An arginine, set in a helix among small alanines, marked this site on the DUF4148 domain-containing protein of Serendipita indica. The site continued through a short loop into another helix, and the binder was an antibody Fv.

Target: MRVGFYALLFASAALLASTAPLPNPPMTPAQHYAQAIHHEGLARHHTTVAEDHRQTANLHDNRIKAAKARYNAGLDPNGLTSAQKHQIERDHHLSLAAQAERHAATHNREAAYHRLHSQTPAPGTKRSIDELD

Starting design: VH: EVQLVESGGGLVQPGGSLRLSCAASGFTISKYSIHWVRQAPGKGLEWVAYIHSGYGNTDYADSVKGRFTISADTSKNTAYLQMNSLRAEDTAVYYCARLNLNDGDDYGAGLDYWGQGTLVTVSS VL: DIQMTQSPSSLSASVGDRVTITCRASQDIYDMLAWYQQKPGKAPKLLIYSASSLQSGVPSRFSGSGSGTDFTLTISSLQPEDFATYYCQQNLLNPLTFGQGTKVEIK

Structure prediction before any mutation:
């Protein structure tokens, strides 16, 4: 038995303010639920992509540190060049991780909007008093 | 084909000397670190010394400093380990090996080619 | 000096078993760890370099993991030819120290 929550219809108002010439019917709660599931799937995908890039960047960061230490110890005369190559790769993967995190955040916001509108209850019943809290 | 071949091992009395050779083929030793690793009978591996002949870098384990000298002749593509003031605890199979310092990211951290070893026995 | 401690010192396992050997460094060595296999009377053979990179020609049942101070060699399905002693080695700083070895015996 769910109680409607009216507090934040801001997104609904913004959606209704769109300037479409012929009105399309509003999404049903079931359509909103389907869109939420879709966006949550995309958010999970981009989160996984970001985690993979951050793991790869961390491996390169370890190689930067090791290459510098080996150069300083006289074991790897090319250690500074190797560190520079790894720094380029680390920074590249960090940039791709940040991009994927931005994509995931966008999809999480879309999913939250659609989840809110998939749960629009019958007001009142609550009809009844018990709902507002 | 990359190969390393040790020679010069044998029986020697305490206080004696031996010179080991590590003849390399299939690569230029001045581009790599050459390492000596020894193994006493029934024991584990012990790092002994290295040379990078291209840069003139050498180093030694504390147990052999002052007694052993590593060198290379790049015209013969051969590294040497001069062992002086030998002790019973120097008895081991001596391996030479190449440390892969290739600037390819995944190759710079292992002794990728080893010789078959040469036995040094120090006994009274 | 960087000390390398292997565990266990020996183990017995059956063909097909999953085997794990651990190696601990006394300080951060990042990913600068190699694993070697040695059979009696033979030179060591490089299996894994840079903690997790498989050397060319080494069967894919061998894998390495870890960074920093704690490292693991895994044999996913032990074969009869894997009966050997295994060593880890740090190659970050001189002296390039080895672990004491882990003898793998087949039951």
């Amino acid at each position: 038995m769910r109680v409607g929550f009216y507090a934040l219809l801001f997104a609904s108002a913004a959606l209704l303010a769109s300037t479409a010439p012929l009105p399309n019917p509003p999404m049903t709660p079931a359509q909103h639920y389907a869109q939420a599931i879709h966006h949550e799937g995309l958010a999970r995908h981009h989160t996984t992509v970001a985690e993979d890039h951050r793991q790869t960047a961390n491996l390169h960061d370890n190689r930067i540190k090791a290459a510098k230490a080996r150069y300083n110890a006289g074991l790897d005369p090319n250690g500074l060049t190797s560190a520079q190559k790894h720094q380029i790769e680390r920074d590249h993967h960090l940039s791709l991780a940040a991009q994927a995190e931005r994509h995931a955040a966008t999809h999480n916001r879309e999913a939250a909007y659609h989840r809110l509108h998939s749960q629009t209850p019958a007001p009142g019943t609550k009809r009844s008093i018990d709902e507002l809290d | 084909e990359v190969q390393l071949v040790e020679s010069g091992g044998g029986l020697v009395q305490p206080g004696g000397s031996l010179r080991l050779s590590c003849a390399a083929s299939g690569f230029t030793i001045s581009k790599y670190s050459i390492h000596w690793v020894r193994q006493a009978p029934g024991k584990g591996l012990e790092w002994v010394a290295y040379i990078h002949s291209g840069y003139g870098n050498t180093d030694y384990a504390d147990s052999v400093k002052g007694r052993f000298t590593i060198s290379a002749d790049t015209s013969k593509n051969t590294a040497y380990l001069q062992m002086n003031s030998l002790r019973a605890e120097d008895t081991a199979v001596y391996y030479c090996a190449r440390l892969n310092l290739n600037d390819g990211d995944d190759y710079g951290a292992g002794l990728d080619y080893w010789g078959q070893g040469t036995l040094v026995t120090v006994s009274s | 000096d960087i000390q390398m401690t292997q565990s266990p010192s020996s183990l017995s396992a059956s063909v097909g078993d999953r085997v794990t050997i651990t190696c601990r460094a006394s300080q951060d060595i990042y990913d600068m760890l190699a694993w070697y296999q040695q059979k009696p009377g033979k030179a060591p053979k490089l299996l894994i370099y840079s903690a997790s990179s498989l050397q060319s020609g080494v069967p894919s049942r061998f894998s390495g993991s870890g960074s920093g101070t704690d490292f693991t060699l895994t044999i996913s399905s032990l074969q009869p030819e894997d009966f050997a002693t295994y060593y880890c080695q740090q190659n970050l700083l001189n002296p390039l120290t080895f672990g004491q070895g882990t003898k793998v015996e087949i039951k």

All structures and binding effects were computed, not measured. Binder residues carry the prefix H: (heavy) or L: (light), target residues carry none, and numbering runs sequentially along each chain. Each mutant was made from the baseline, the best design so far.

## Mutant 1

Y to V at position H:55, L to W at H:99 and L to R at L:93 were expected to weaken binding. H:Y55 had grazed N78, L:L93 had brushed A69, A73 and L75, and H:L99 had lacked a steady contact. Arginine may have suited that nonpolar patch poorly, but the mutant gave no reliable pose to examine.

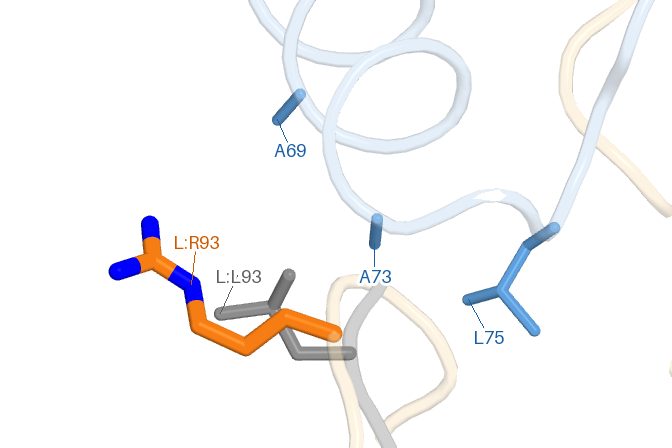
L to R at L:93 beside A69, A73 and L75, with the old side chain gray, the new orange and target residues blue. In every panel, a dashed line is a polar contact in that particular model; the description keeps to bonds found in a majority of the models.

## Mutant 2

With D to Y at position L:31 and L to I at L:92, the target was predicted to find the binder a looser partner. L:D31 had formed a salt bridge with R63, and L:L92 had rested on A66. Tyrosine's bulk or isoleucine's branching near the backbone may have fitted badly, though the new pose was uncertain.

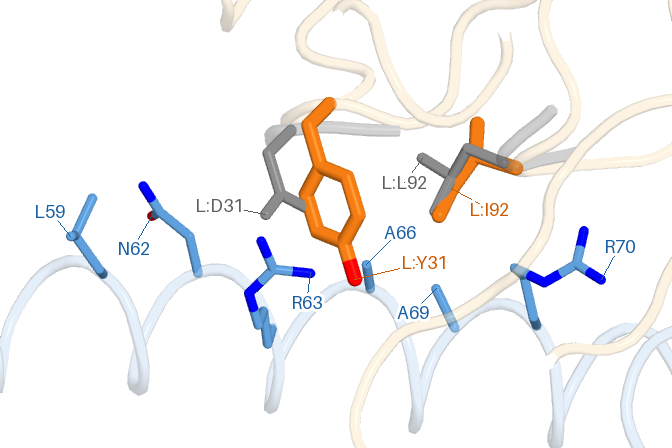
D to Y at L:31 and L to I at L:92, with N62, R63, A66 and R70.

## Mutant 3

Predicted binding after L to D at position H:99 and Y to D at L:30 was far weaker. In CDR-L1, L:Y30 had lain across N62, K65 and A66. A short, charged aspartate probably could not replace that ring, although the H:99 edit may also have hurt. No dependable pose emerged.

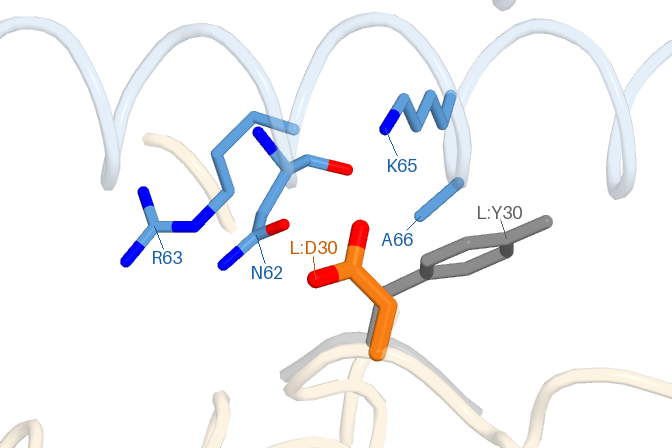
Y to D at L:30, laid onto the earlier pose beside N62, K65 and A66.

## Mutant 4

For the mutant with D to V at position H:106 and Y to F at L:30, predicted affinity rose relative to the baseline. L:F30 kept the packing on N62, K65 and A66, suggesting that the ring mattered more than its hydroxyl. H:V106 brushed D76, which the former aspartate might have repelled, and H:Y55 gained a hydrogen bond to N78. Both edits were carried forward.

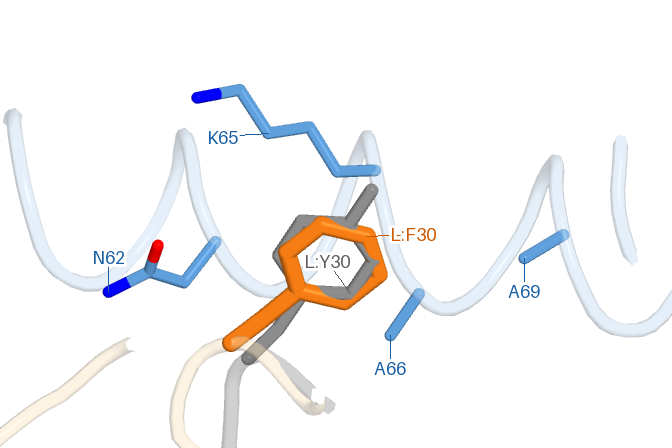
Y to F at L:30, with N62, K65, A66 and A69.

## Mutant 5

With H to F at position H:52, G to D at H:104 and S to I at L:50, modelled affinity fell. H:F52 gained packing on P77 and H:D104 grazed S82, but isoleucine could not keep the serine's hydrogen bond to R63. The bonds from H:Y55 to N78 and L:L92 to R70 also disappeared, perhaps outweighing new loop contacts by H:Y50.

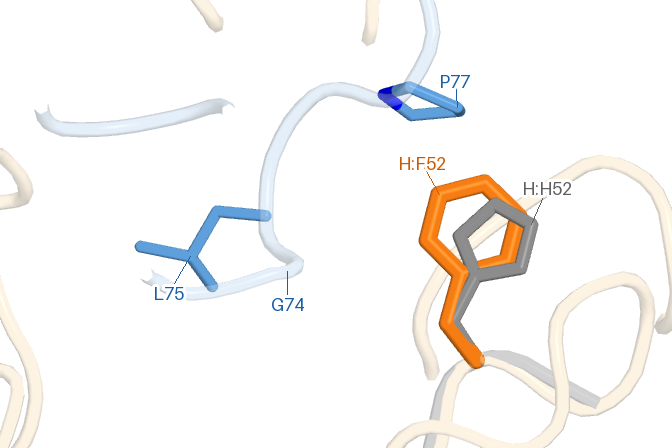
H to F at H:52 near G74, L75 and P77, with the old binder laid onto the new pose.

## Mutant 6

Y to T at position H:55 and V to Y at H:106 were expected to weaken binding greatly. Threonine was probably too short to reach N78 as H:Y55 had, while a large ring replaced the valine near D76. Without a credible pose, the cause stayed open.

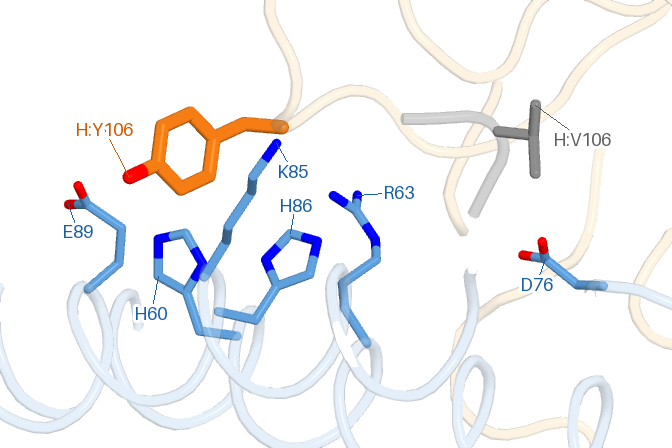
V to Y at H:106, laid onto the earlier pose near R63, D76, K85 and H86.

## Mutant 7

Once Y to R at position H:107 and L to Y at L:92 were engineered in, the binder became a much looser predicted partner. In CDR-H3, H:Y107 had nestled against A67, R70, D76 and S82, hydrogen bonding to D76. L:L92 had met A66 and made a backbone hydrogen bond with R70. A positive charge near R70 or crowding at A66 could explain the loss, but the mutant could not be placed reliably.

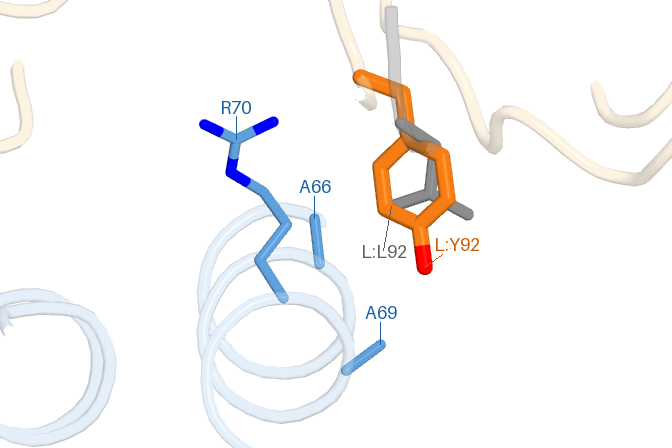
L to Y at L:92, with A66, A69 and R70.

## Mutant 8

Computed binding after H to F at position H:52, F to Y at L:30 and D to G at L:31 was stronger. The restored tyrosine packed as phenylalanine had, H:F52 found no steady partner, and L:G31 gave up both the N62 contact and the R63 salt bridge. These contacts did not explain the gain. All three edits entered the baseline.

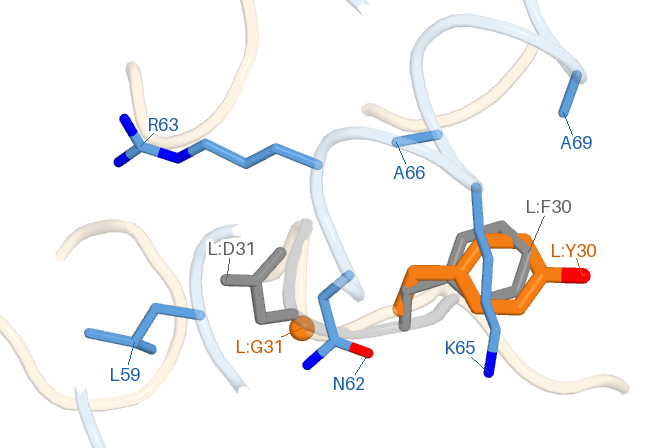
F to Y at L:30 and D to G at L:31, with N62, R63, K65 and A66.

## Mutant 9

For the mutant with G to A at position H:104, D to G at H:105 and S to G at L:50, predicted affinity fell sharply. The hydrogen bond from H:D105 to H86 vanished, as did the light touch of L:S50 on R63. None of the new residues engaged the target. The pose also shifted, taking H:Y107 off A66, A67 and R70, possibly the costlier loss.

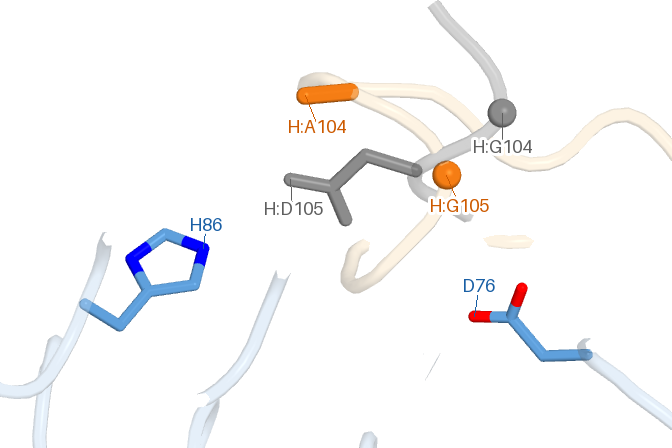
G to A at H:104 and D to G at H:105, with D76 and H86.

## Mutant 10

With G to D at position H:104 and M to V at L:32, computed affinity dropped steeply. H:D104 gained a salt bridge with K85, but the shorter L:V32 only skimmed A66, where methionine had packed. In the shifted pose, H:Y107 left A67 and R70, and H:D105 lost H86. The new charge pair apparently could not compensate.

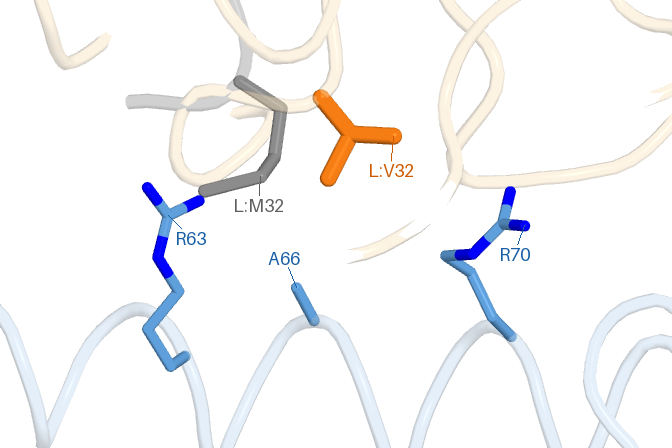
M to V at L:32, with R63, A66 and R70.

## Mutant 11

Y to V at position H:55, V to K at H:106 and L to Q at L:92 were expected to weaken binding severely. Valine could not reproduce the hydrogen bond to N78, and polar glutamine probably suited the methyl group of A66 less than leucine had. The new contacts could not be established.

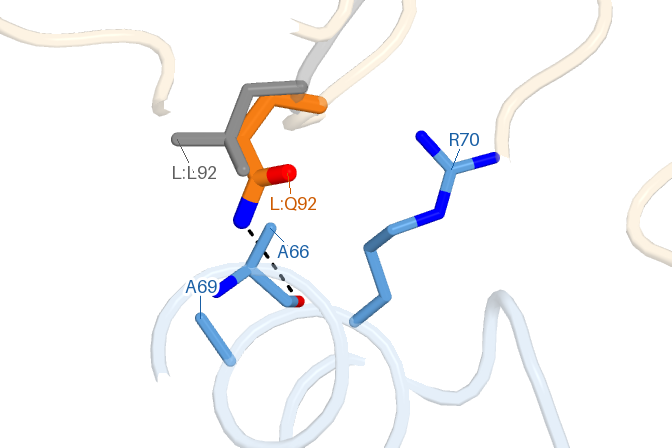
L to Q at L:92, with A66, A69 and R70.

## Mutant 12

Given Y to R at position H:55 and N to W at L:91, the target was predicted to find the binder a far looser partner. H:Y55 had bonded to N78, while L:N91 had just reached R70. Tryptophan may have been too large there, or the tyrosine may have been missed; no trustworthy pose settled the question.

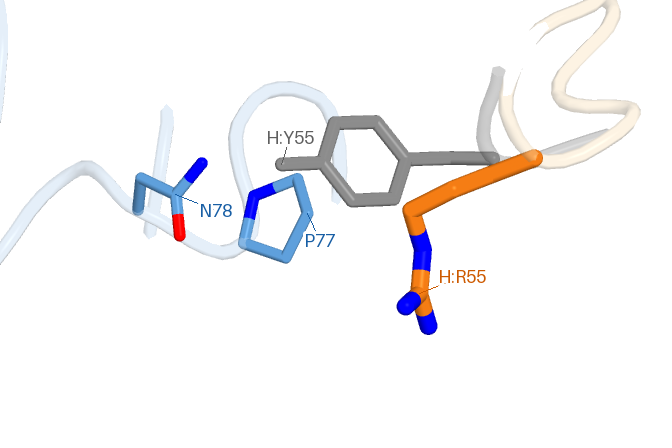
Y to R at H:55, laid onto the earlier pose beside P77 and N78.

## Mutant 13

Predicted binding after S to T at position H:33 and N to P at L:94 was stronger. Threonine, with its extra methyl group, packed against L75, whereas serine had made no steady contact. L:P94 only brushed A73 and L75, where asparagine had packed on L75. The pose shifted, bringing H:Y50 onto G74 and L75 and H:F52 onto P77. This fuller hold on the loop seemingly outweighed the hydrogen bonds lost from H:D105 to H86 and L:L92 to R70. Both edits were kept.

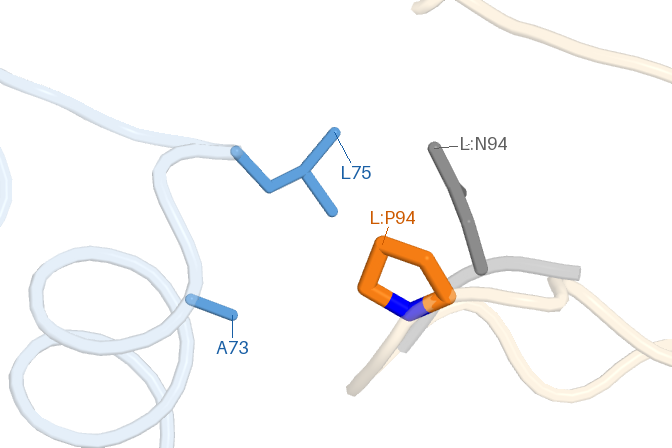
N to P at L:94, with A73 and L75.

## Mutant 14

For the mutant with F to M at position H:52 and Y to T at H:55, modelled affinity fell far below the baseline. Both CDR-H2 rings had rested on P77, and neither replacement held a contact. The binder shifted, and H:T33 and H:Y50 lost the loop too. Aromatic faces pack well against proline, so the rings may have anchored this side.

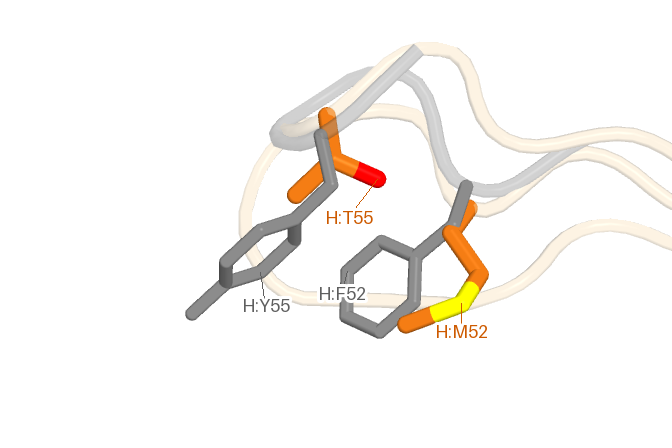
F to M at H:52 and Y to T at H:55, with the old binder laid onto the new pose.

## Mutant 15

With K to D at position H:31 and G to D at H:104, predicted affinity stayed about where it was. H:31 remained out of steady contact, and H:D104 formed a salt bridge with K85. Losses elsewhere, including H:T33 on L75 and H:L101 on R70, may have offset it. Neither edit was kept.

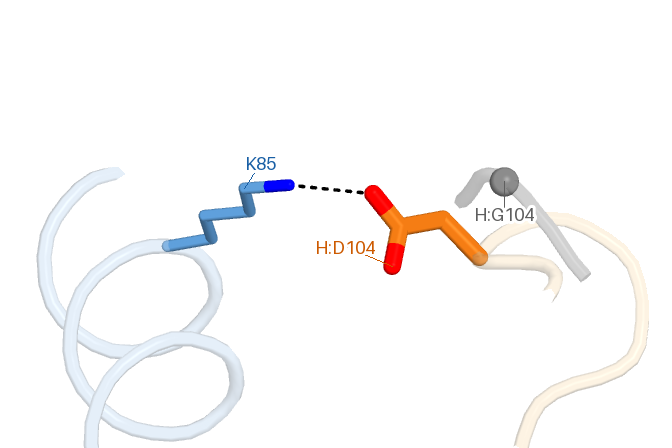
G to D at H:104, with K85.

## Mutant 16

I to L at position H:29 and L to I at L:93 were expected to leave binding essentially as it was. Both preserved size and nonpolar character. H:29 made no steady contact either way, and L:I93 added A73 to the existing packing on A69. R70 exchanged a hydrogen bond with H:Y107 for one with L:L92. The baseline stood.

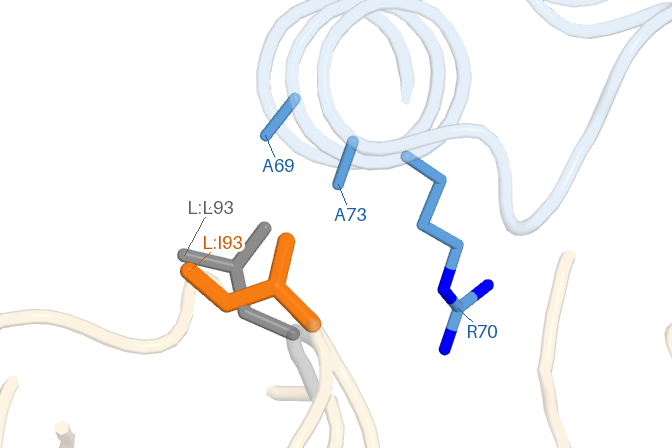
L to I at L:93, with A69, R70 and A73.

## Mutant 17

Engineering in Y to H at position H:55, M to I at L:32 and L to E at L:92 gave the target a much looser predicted partner. H:Y55 had covered P77, L:M32 had met A66 and R70, and L:L92 had lain against A66. Losing this packing and placing a charge by an alanine were plausible causes, though the pose was unresolved.

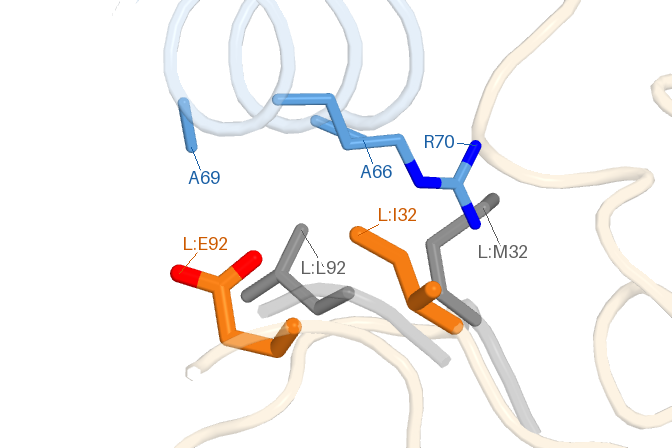
M to I at L:32 and L to E at L:92, laid onto the earlier pose beside A66, A69 and R70.

## The resulting design

Mutant 13 was the best overall, predicted to bind far better than the start, with moderate confidence in its modelled interface. It carried S to T at H:33, H to F at H:52, D to V at H:106, D to G at L:31 and N to P at L:94.

Final design: VH: EVQLVESGGGLVQPGGSLRLSCAASGFTISKYTIHWVRQAPGKGLEWVAYIFSGYGNTDYADSVKGRFTISADTSKNTAYLQMNSLRAEDTAVYYCARLNLNDGDVYGAGLDYWGQGTLVTVSS VL: DIQMTQSPSSLSASVGDRVTITCRASQDIYGMLAWYQQKPGKAPKLLIYSASSLQSGVPSRFSGSGSGTDFTLTISSLQPEDFATYYCQQNLLPPLTFGQGTKVEIK

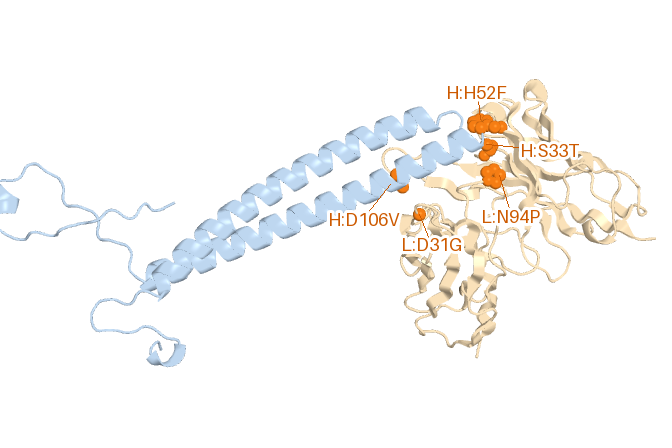
The final complex, with the target pale blue, the binder pale orange and side chains that differ from the start as orange spheres.

The predictions favored aromatic and nonpolar packing across helix and loop, although no edit was tested alone. On the helix, that meant tyrosine or phenylalanine at L:30, methionine at L:32 and leucine at L:92 around A66, and leucine or isoleucine at L:93 against A69. H:Y107 lay at the center, hydrogen bonding to R70 and D76, with L:N91 and H:L101 also holding R70. On the loop, they favored H:T33, H:Y50 and H:L99 around L75, hydrogen bonds from H:Y50 and H:N57 to the G74 backbone, and rings at H:52 and H:55 against P77.

The predictions argued against placing charges by the alanines or shortening side chains that packed there. Every mutant that replaced H:Y55, H:Y107 or L:L92 fared worse. Salt bridges appeared to offer little, since the one to R63 was dispensable and mutants that added one to K85 showed no predicted gain.